The target is a putative bacterial tRNA (cytidine(34)-2'-O)-methyltransferase: MLHVVLFQPEIAPNTGNIGRMCAVTRTRLHLIHPLGFVINDRNLRRAGMDYWRHLEVREHRDWAAFRASPDAPRRLWLFTTRGERVFWDAVFADGDGLVFGCESAGAPDWLHAELAGSRLTLPQPHPEVRSLNLSTAAGVACYEALRQLRGPASAPLA

The starting design is an 84-residue minibinder: DPELDEYYAEILAAAARSPEEGLLAVARPISHPPEFDEPVRRFAIDRFGPSEEELDEARDRYEDAMWERQQRLAAELDDRGDHY

Predicted complex (target, then binder):
Amino acid sequence: MLHVVLFQPEIAPNTGNIGRMCAVTRTRLHLIHPLGFVINDRNLRRAGMDYWRHLEVREHRDWAAFRASPDAPRRLWLFTTRGERVFWDAVFADGDGLVFGCESAGAPDWLHAELAGSRLTLPQPHPEVRSLNLSTAAGVACYEALRQLRGPASAPLA
Amino acid sequence: DPELDEYYAEILAAAARSPEEGLLAVARPISHPPEFDEPVRRFAIDRFGPSEEELDEARDRYEDAMWERQQRLAAELDDRGDHY
């Protein structure tokens, strides 16, 4: 099972899109508080995310609580534009956690330091186009890891 | 329980500053571990007298404010992209 870890996410639709992906792929989602929004019935209805209550989501008071959790991944990869290594050059394993920072500022310096040997980037070759949306980055990262972990296609070609 | 006593102290300090801050110290989502939700609410009600309804209304006010704030941030990020 893969894990997706959102560090202090700020934009509810991004987290919702990532949550749907995690549900479809049987990936465990971790939210590290504080969030920039509140997950409740009213806000889920406003965002059209009524399915959210059926997701396997883990919420953690802070990073330390996440790391101490029995549900925490064994290995962590920080996805960041400051990563030294292109993400598809990493070798992912079952139980890995894919970590993303918040939309406005990414991960704080202390988190970059903690994960310094495990930072990955998605190439963004166009110099003048704004950065990828968080949910797009998480989707691409998650499916590359899934591609590596899944053997030959389990469904027959149509 | 030393950990639970820390939450009680935080709530009392907040309530001393203002009734609204006291309500929010109890009502904010994930302000303490989930197993402490009921003890913390009962402590607040016993000590400075909010009703269950007042705590629920304070939670609603906080949640609406956070929603509006994230919408403003989302509009800003549409112009400059996410950092993640």

The site combines nonpolar target residues, notably Ile11, Ala12 and Val38, with charged ones such as Arg42 and Arg61. The binder's fourth helix runs across this surface, its first two helices approach target residues 59–61, and its tail lies by the loops bearing target Glu103 and Arg130.

All structures and effects on binding here are computational predictions, not measurements. Each candidate makes several swaps in the baseline, the best binder so far.

## Candidate 1: D64Y, A74L, G81S

Binder Asp64 forms a salt bridge with target Arg42, Ala74 rests against target Ile11, and Gly81 grazes the target's loops. Predicted binding goes down. No reliable bound arrangement emerges; losing the charge pair or crowding Ile11 could be responsible.

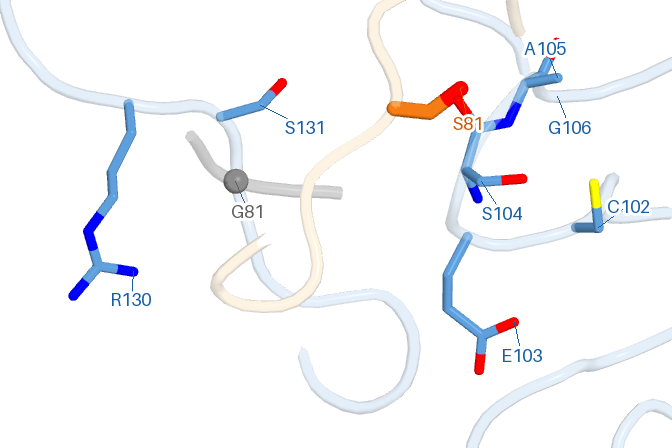
G81S overlaid on the earlier pose near target Glu103, Arg130 and Ser131, with the old side chain gray, the new orange and target residues blue. Throughout, dashed lines are the polar contacts of just the one model drawn; the text counts only contacts that most of the models share.

## Candidate 2: H32Q, W67S, R80Y, Y84W

Binder Trp67 meets target Ala12, Asn43 and Arg46, while Tyr84 lies by target Phe79 and Leu134. The binder's His32 and Arg80 make little or no contact. The set is computed to be unfavorable. Placement becomes uncertain, plausibly because serine cannot cover the surface that tryptophan does.

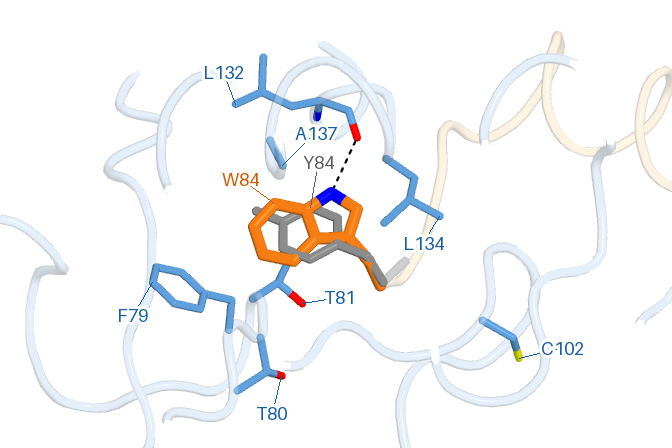
Y84W beside target Phe79, Thr81 and Leu134.

## Candidate 3: S31T, A74L, R80P

Binder Ala74 touches target Ile11, whereas Ser31 only brushes target Arg61 and Arg80 skims the target's loops. Carrying these swaps, the binder is expected to attach far less firmly. Its position is unresolved; leucine may crowd the helix face, and proline may restrict the tail.

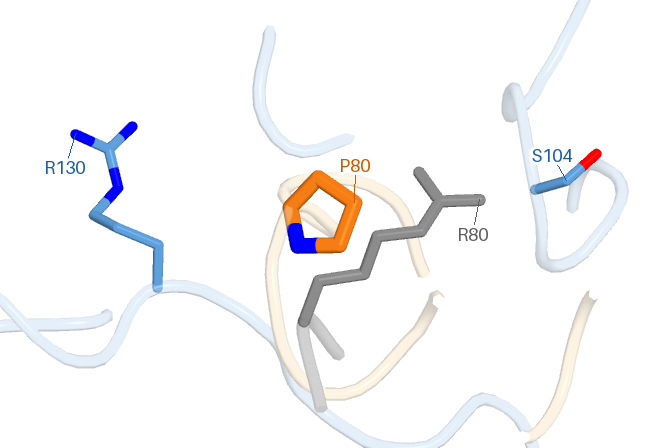
R80P near target Ser104 and Arg130.

## Candidate 4: Y7V, L77A, D82G, Y84H

Binder Tyr7 meets target Arg61, and Leu77 meets target Ile11 and Glu103. In the tail, Asp82 hydrogen-bonds to target Asn133, and Tyr84 contacts target Phe79. Modelled binding drops sharply. Several contacting side chains shrink at once, and without a dependable pose none can be singled out.

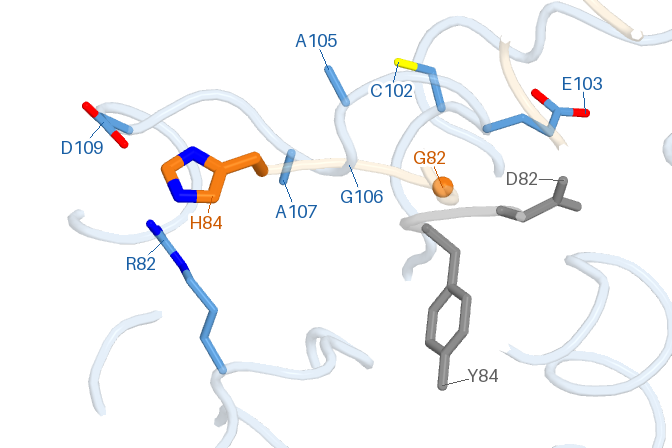
Y84H and D82G overlaid on the earlier pose near target Cys102, Glu103 and Ala105.

## Candidate 5: H32R, M66Q, W67S

Binder Met66 covers target Gly36 and Val38, Trp67 lies against target Ala12, Asn43 and Arg46, and His32 has no regular partner. The prediction is strongly unfavorable. No clear docking results, possibly because two adjacent hydrophobic side chains become polar.

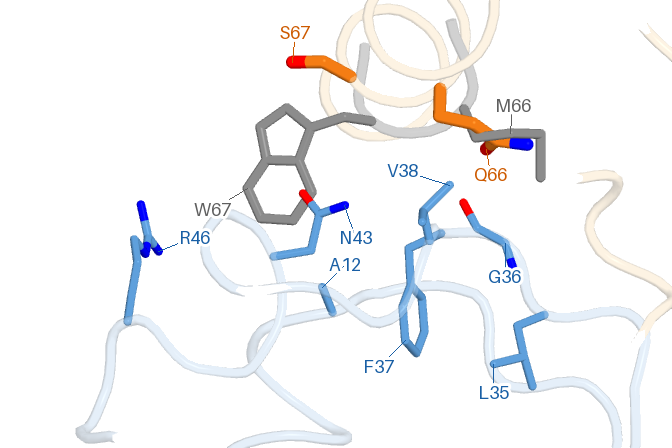
M66Q and W67S facing target Ala12, Val38 and Arg46.

## Candidate 6: L23F, M66Q, A74S

Binder Met66 and Ala74 sit against target Val38 and Ile11 respectively, while Leu23 makes no lasting contact. With these swaps, the binder is predicted to hold less firmly. The pose is uncertain, but burying polar groups against nonpolar residues would probably cost hydration without repaying it in hydrogen bonds.

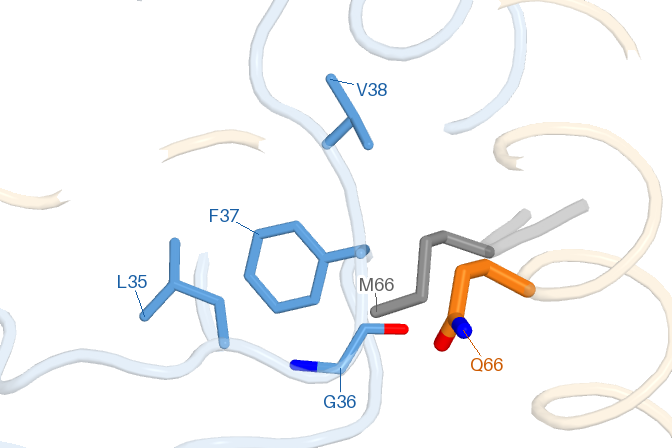
M66Q beside target Gly36, Phe37 and Val38.

## Candidate 7: Y7L, D64K, L77V, R80Y

Binder Tyr7 touches target Arg61, Asp64 pairs with target Arg42, Leu77 meets target Ile11 and Glu103, and binder Arg80 is peripheral. Computed binding falls steeply. No trustworthy pose remains. One likely contributor is lysine, which turns attraction to Arg42 into repulsion.

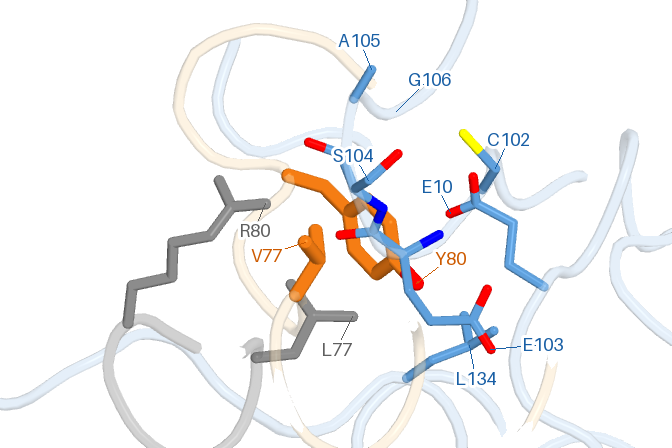
R80Y and L77V overlaid on the earlier pose near target Glu103 and Ser104.

## Candidate 8: Y7Q, L73S, A74Y, R80I

Binder Leu73 and Ala74 both contact target Ile11, with Leu73 also reaching target Glu10 and Ser104. Binder Tyr7 meets target Arg61, and Arg80 skims the target's loops. The combination is modelled as highly unfavorable. The binder cannot be placed reliably; shrinking one neighbor of Ile11 while enlarging another may spoil the fit.

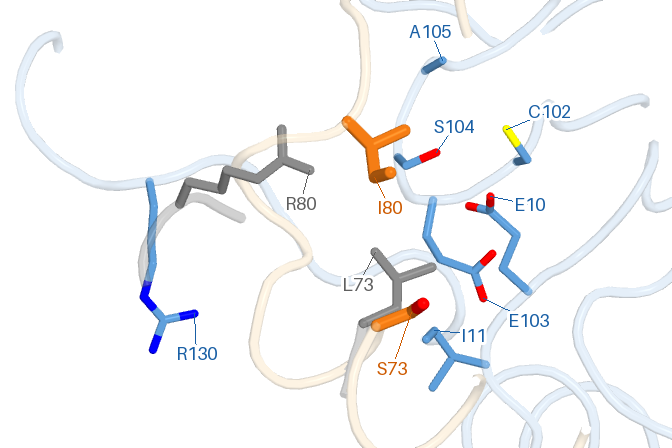
R80I and L73S overlaid on the earlier pose near target Glu10, Ile11 and Ser104.

## Candidate 9: R28A, P33W, H83D

Binder Arg28 and Pro33 have no regular partners. Binder His83 shares a backbone hydrogen bond with target Glu103 and touches target Ser104 and Ala105. Carrying these swaps, the binder is expected to attach far more firmly, and all three enter the baseline.

The new Trp33 lies against target His33, Glu59, His60 and Arg61, while Asp83 keeps the histidine's contacts. Nearby, binder Glu3, Ser31 and His32 gain contacts as Tyr7, Pro29 and Ile30 lose some. The broad indole ring probably drives the gain, although no swap is tested alone.

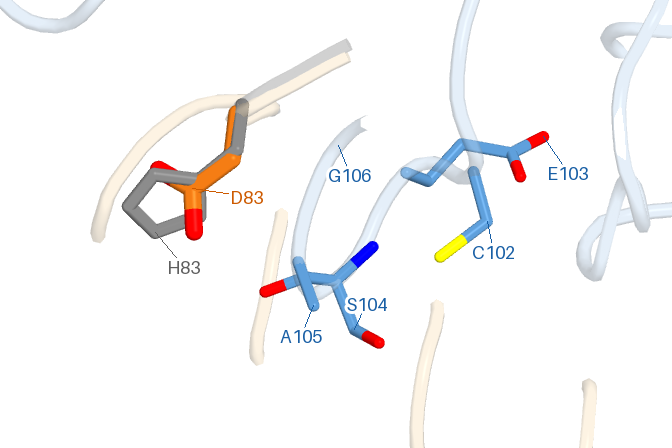
H83D beside target Glu103, Ser104 and Ala105.

## Candidate 10: E35Q, P39A, P50V

Binder Glu35 forms a salt bridge with target Arg61, and neither proline engages the target consistently. Predicted binding stays about level, so the baseline is kept. Gln35 gives up the bridge, and binder Tyr84 gains contact with target Thr80. This particular charge pair appears dispensable.

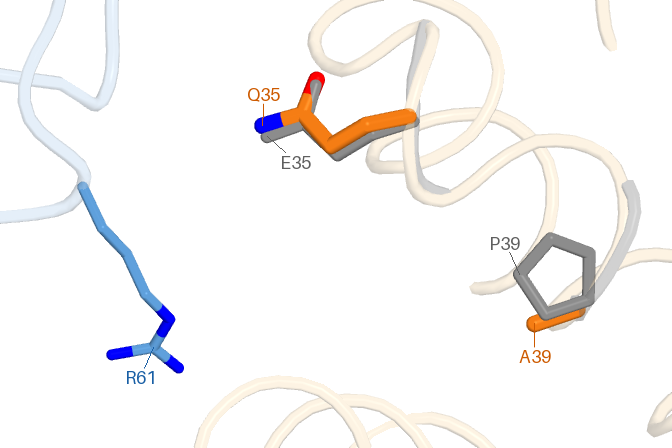
E35Q and P39A with target Arg61.

## Candidate 11: S31W, D64W, G81Y, D82K

Binder Ser31 now touches target Val38, and Asp64 pairs with target Arg42. In the tail, Gly81 grazes target Arg130, and Asp82 meets target Glu103, Asn133 and Leu134. The computed effect is strongly unfavorable. No convincing pose appears, perhaps because three added aromatic groups need too much room, or because both acids are lost.

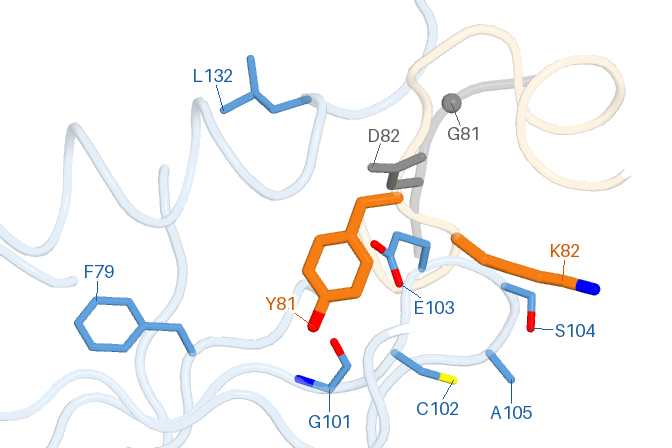
G81Y and D82K overlaid on the earlier pose near target Phe79, Glu103 and Leu132.

## Candidate 12: W33D, W67Y, D83H

Binder Trp33 covers target His33 and residues 59–61, Trp67 spans target Ala12, Asn43 and Arg46, and Asp83 adjoins target residues 103–105. So altered, the binder is predicted to hold far less firmly.

Asp33 has no stable partner, Tyr67 retains only Arg46, and binder His32 and Met66 each lose a contact. His83 preserves the tail's interactions, while binder Glu63 and Asp64 gain polar ones. These apparently cannot replace the packing of the two tryptophans.

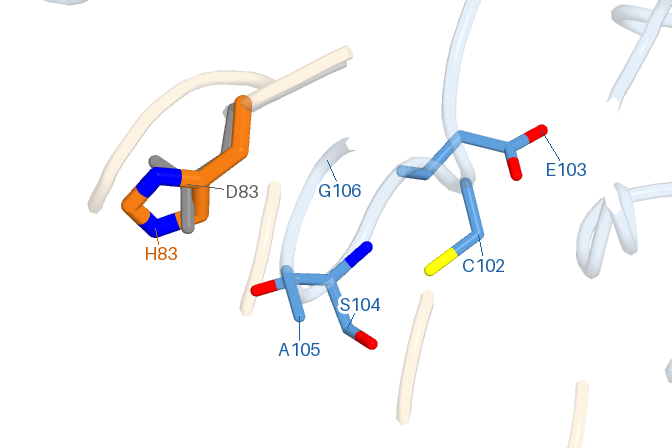
D83H beside target Glu103, Ser104 and Ala105.

## Candidate 13: P29V, P50V, Q71E, Y84N

Of these binder residues, only Tyr84 has steady partners: target Phe79, Thr81, Leu134 and Ala137, plus the backbone of Cys102. Modelled binding goes up, and all four swaps join the baseline.

None of the new residues contacts the target consistently. Binder Tyr7 regains target Arg61, while binder Leu77, Asp78 and Arg80 lose interactions. The contacts do not explain the improvement, but they suggest that the terminal aromatic ring is unnecessary.

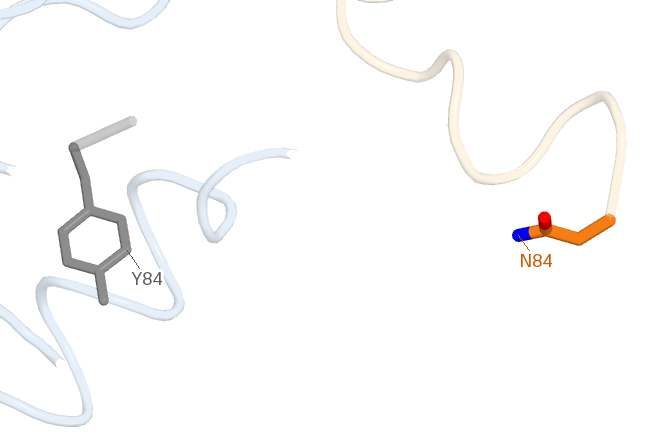
Y84N with the old binder overlaid on the new pose and no target residue close enough to draw.

## Candidate 14: E10K, M66S, A74P

Binder Glu10 forms a salt bridge with target Arg61, Met66 covers target Gly36, Phe37 and Val38, and Ala74 meets target Ile11. The prediction is heavily unfavorable. Docking is unresolved, and charge reversal, lost packing and a proline within the helix are all plausible causes.

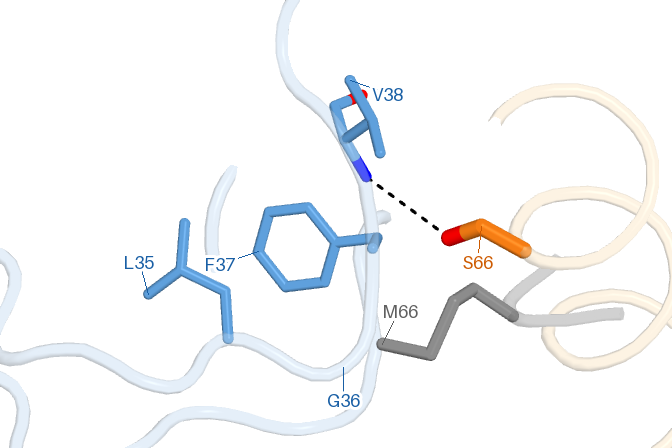
M66S beside target Gly36, Phe37 and Val38.

## Candidate 15: H32W, E63L, M66W, Q70H

Binder His32, Glu63 and Met66 gather around target Val38. Glu63 also hydrogen-bonds to target Asn40, and Gln70 to the backbone of target Ala12. Carrying these swaps, the binder is expected to attach much less firmly. It finds no secure placement, possibly through crowding at Val38 and disruption of the hydrogen bonds.

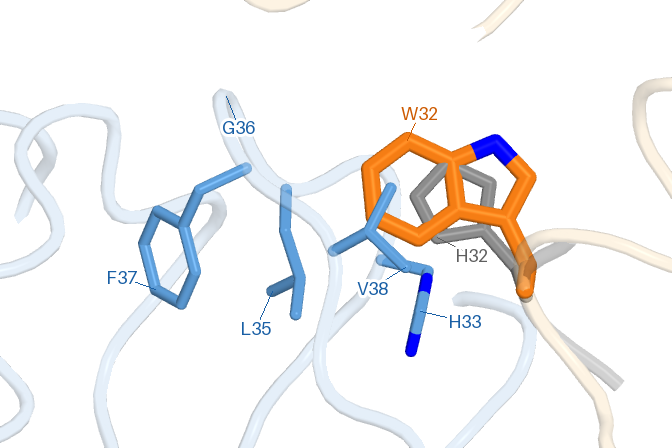
H32W near target His33, Leu35 and Val38.

## Candidate 16: W33R, E63H, Q70Y

Binder Trp33 rests on the patch that includes target Arg61, while Glu63 and Gln70 hydrogen-bond to target Asn40 and Ala12 respectively. Computed binding declines sharply. The pose is again doubtful. Arginine may repel Arg61, and the two new rings may be unable to reproduce the hydrogen bonds of flexible side chains.

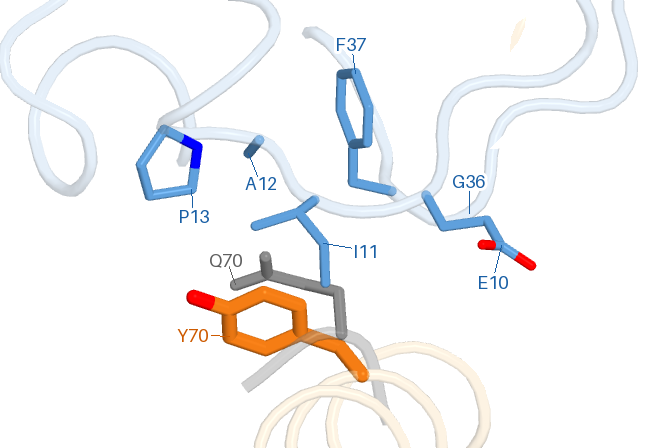
Q70Y near target Ile11, Ala12 and Phe37.

## Candidate 17: Y7R, L77F, D79L

Binder Tyr7 touches target Arg61, Leu77 touches target Glu103, and Asp79 has no regular partner. The set is predicted to be unfavorable. Arg7 still meets Arg61, Phe77 shifts to target Ser104, and Leu79 remains unengaged. Elsewhere, binder Gln70 and Asp78 gain contacts while Glu3 and Leu73 lose some. Repulsion between the arginines is a likely contributor.

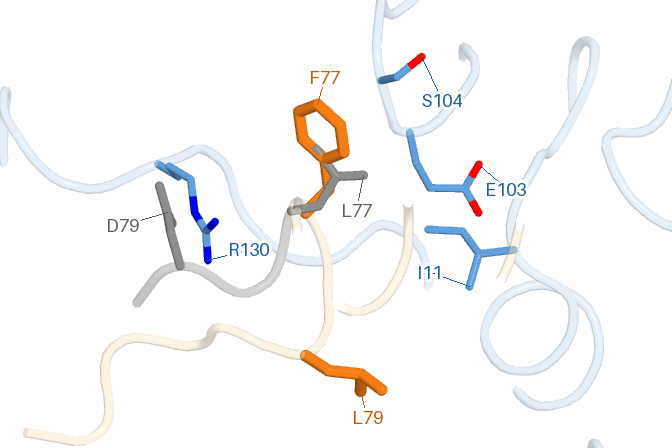
L77F and D79L near target Ile11, Glu103 and Ser104.

## What the target asks of a binder

The best design is candidate 13, which carries R28A, P29V, P33W, P50V, Q71E, H83D and Y84N: DPELDEYYAEILAAAARSPEEGLLAVAAVISHWPEFDEPVRRFAIDRFGVSEEELDEARDRYEDAMWERQERLAAELDDRGDDN

Its interface is confidently modelled, and its predicted binding is far better than that of the starting design.

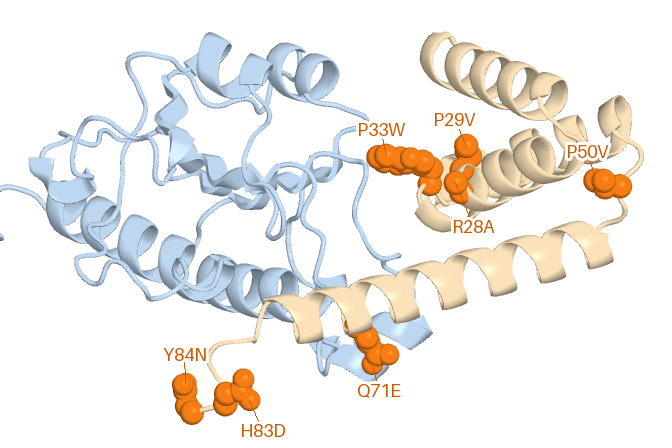
The final complex, with the target pale blue, the binder pale orange and side chains that differ from the start as orange spheres.

The predictions favor a fourth helix with a closely fitted nonpolar face: Met66 over target residues 36–38, Trp67 against target Ala12, Asn43 and Arg46, and Leu73 with a small Ala74 at target Ile11. Polar partners complete that face, with binder Glu63, Asp64 and Gln70 meeting target Asn40, Arg42 and the Ala12 backbone respectively. They also favor a broad aromatic group at binder position 33, and the binder's Glu3, Glu6, Tyr7 and Glu10 around target Arg61. The tail's Tyr84 appears expendable.

Because the swaps come in groups, these preferences remain inferences. The predictions argue against positive charge facing target Arg42 or Arg61, smaller or polar replacements for the binder's tryptophans and Met66, and extra bulk or proline at binder position 74.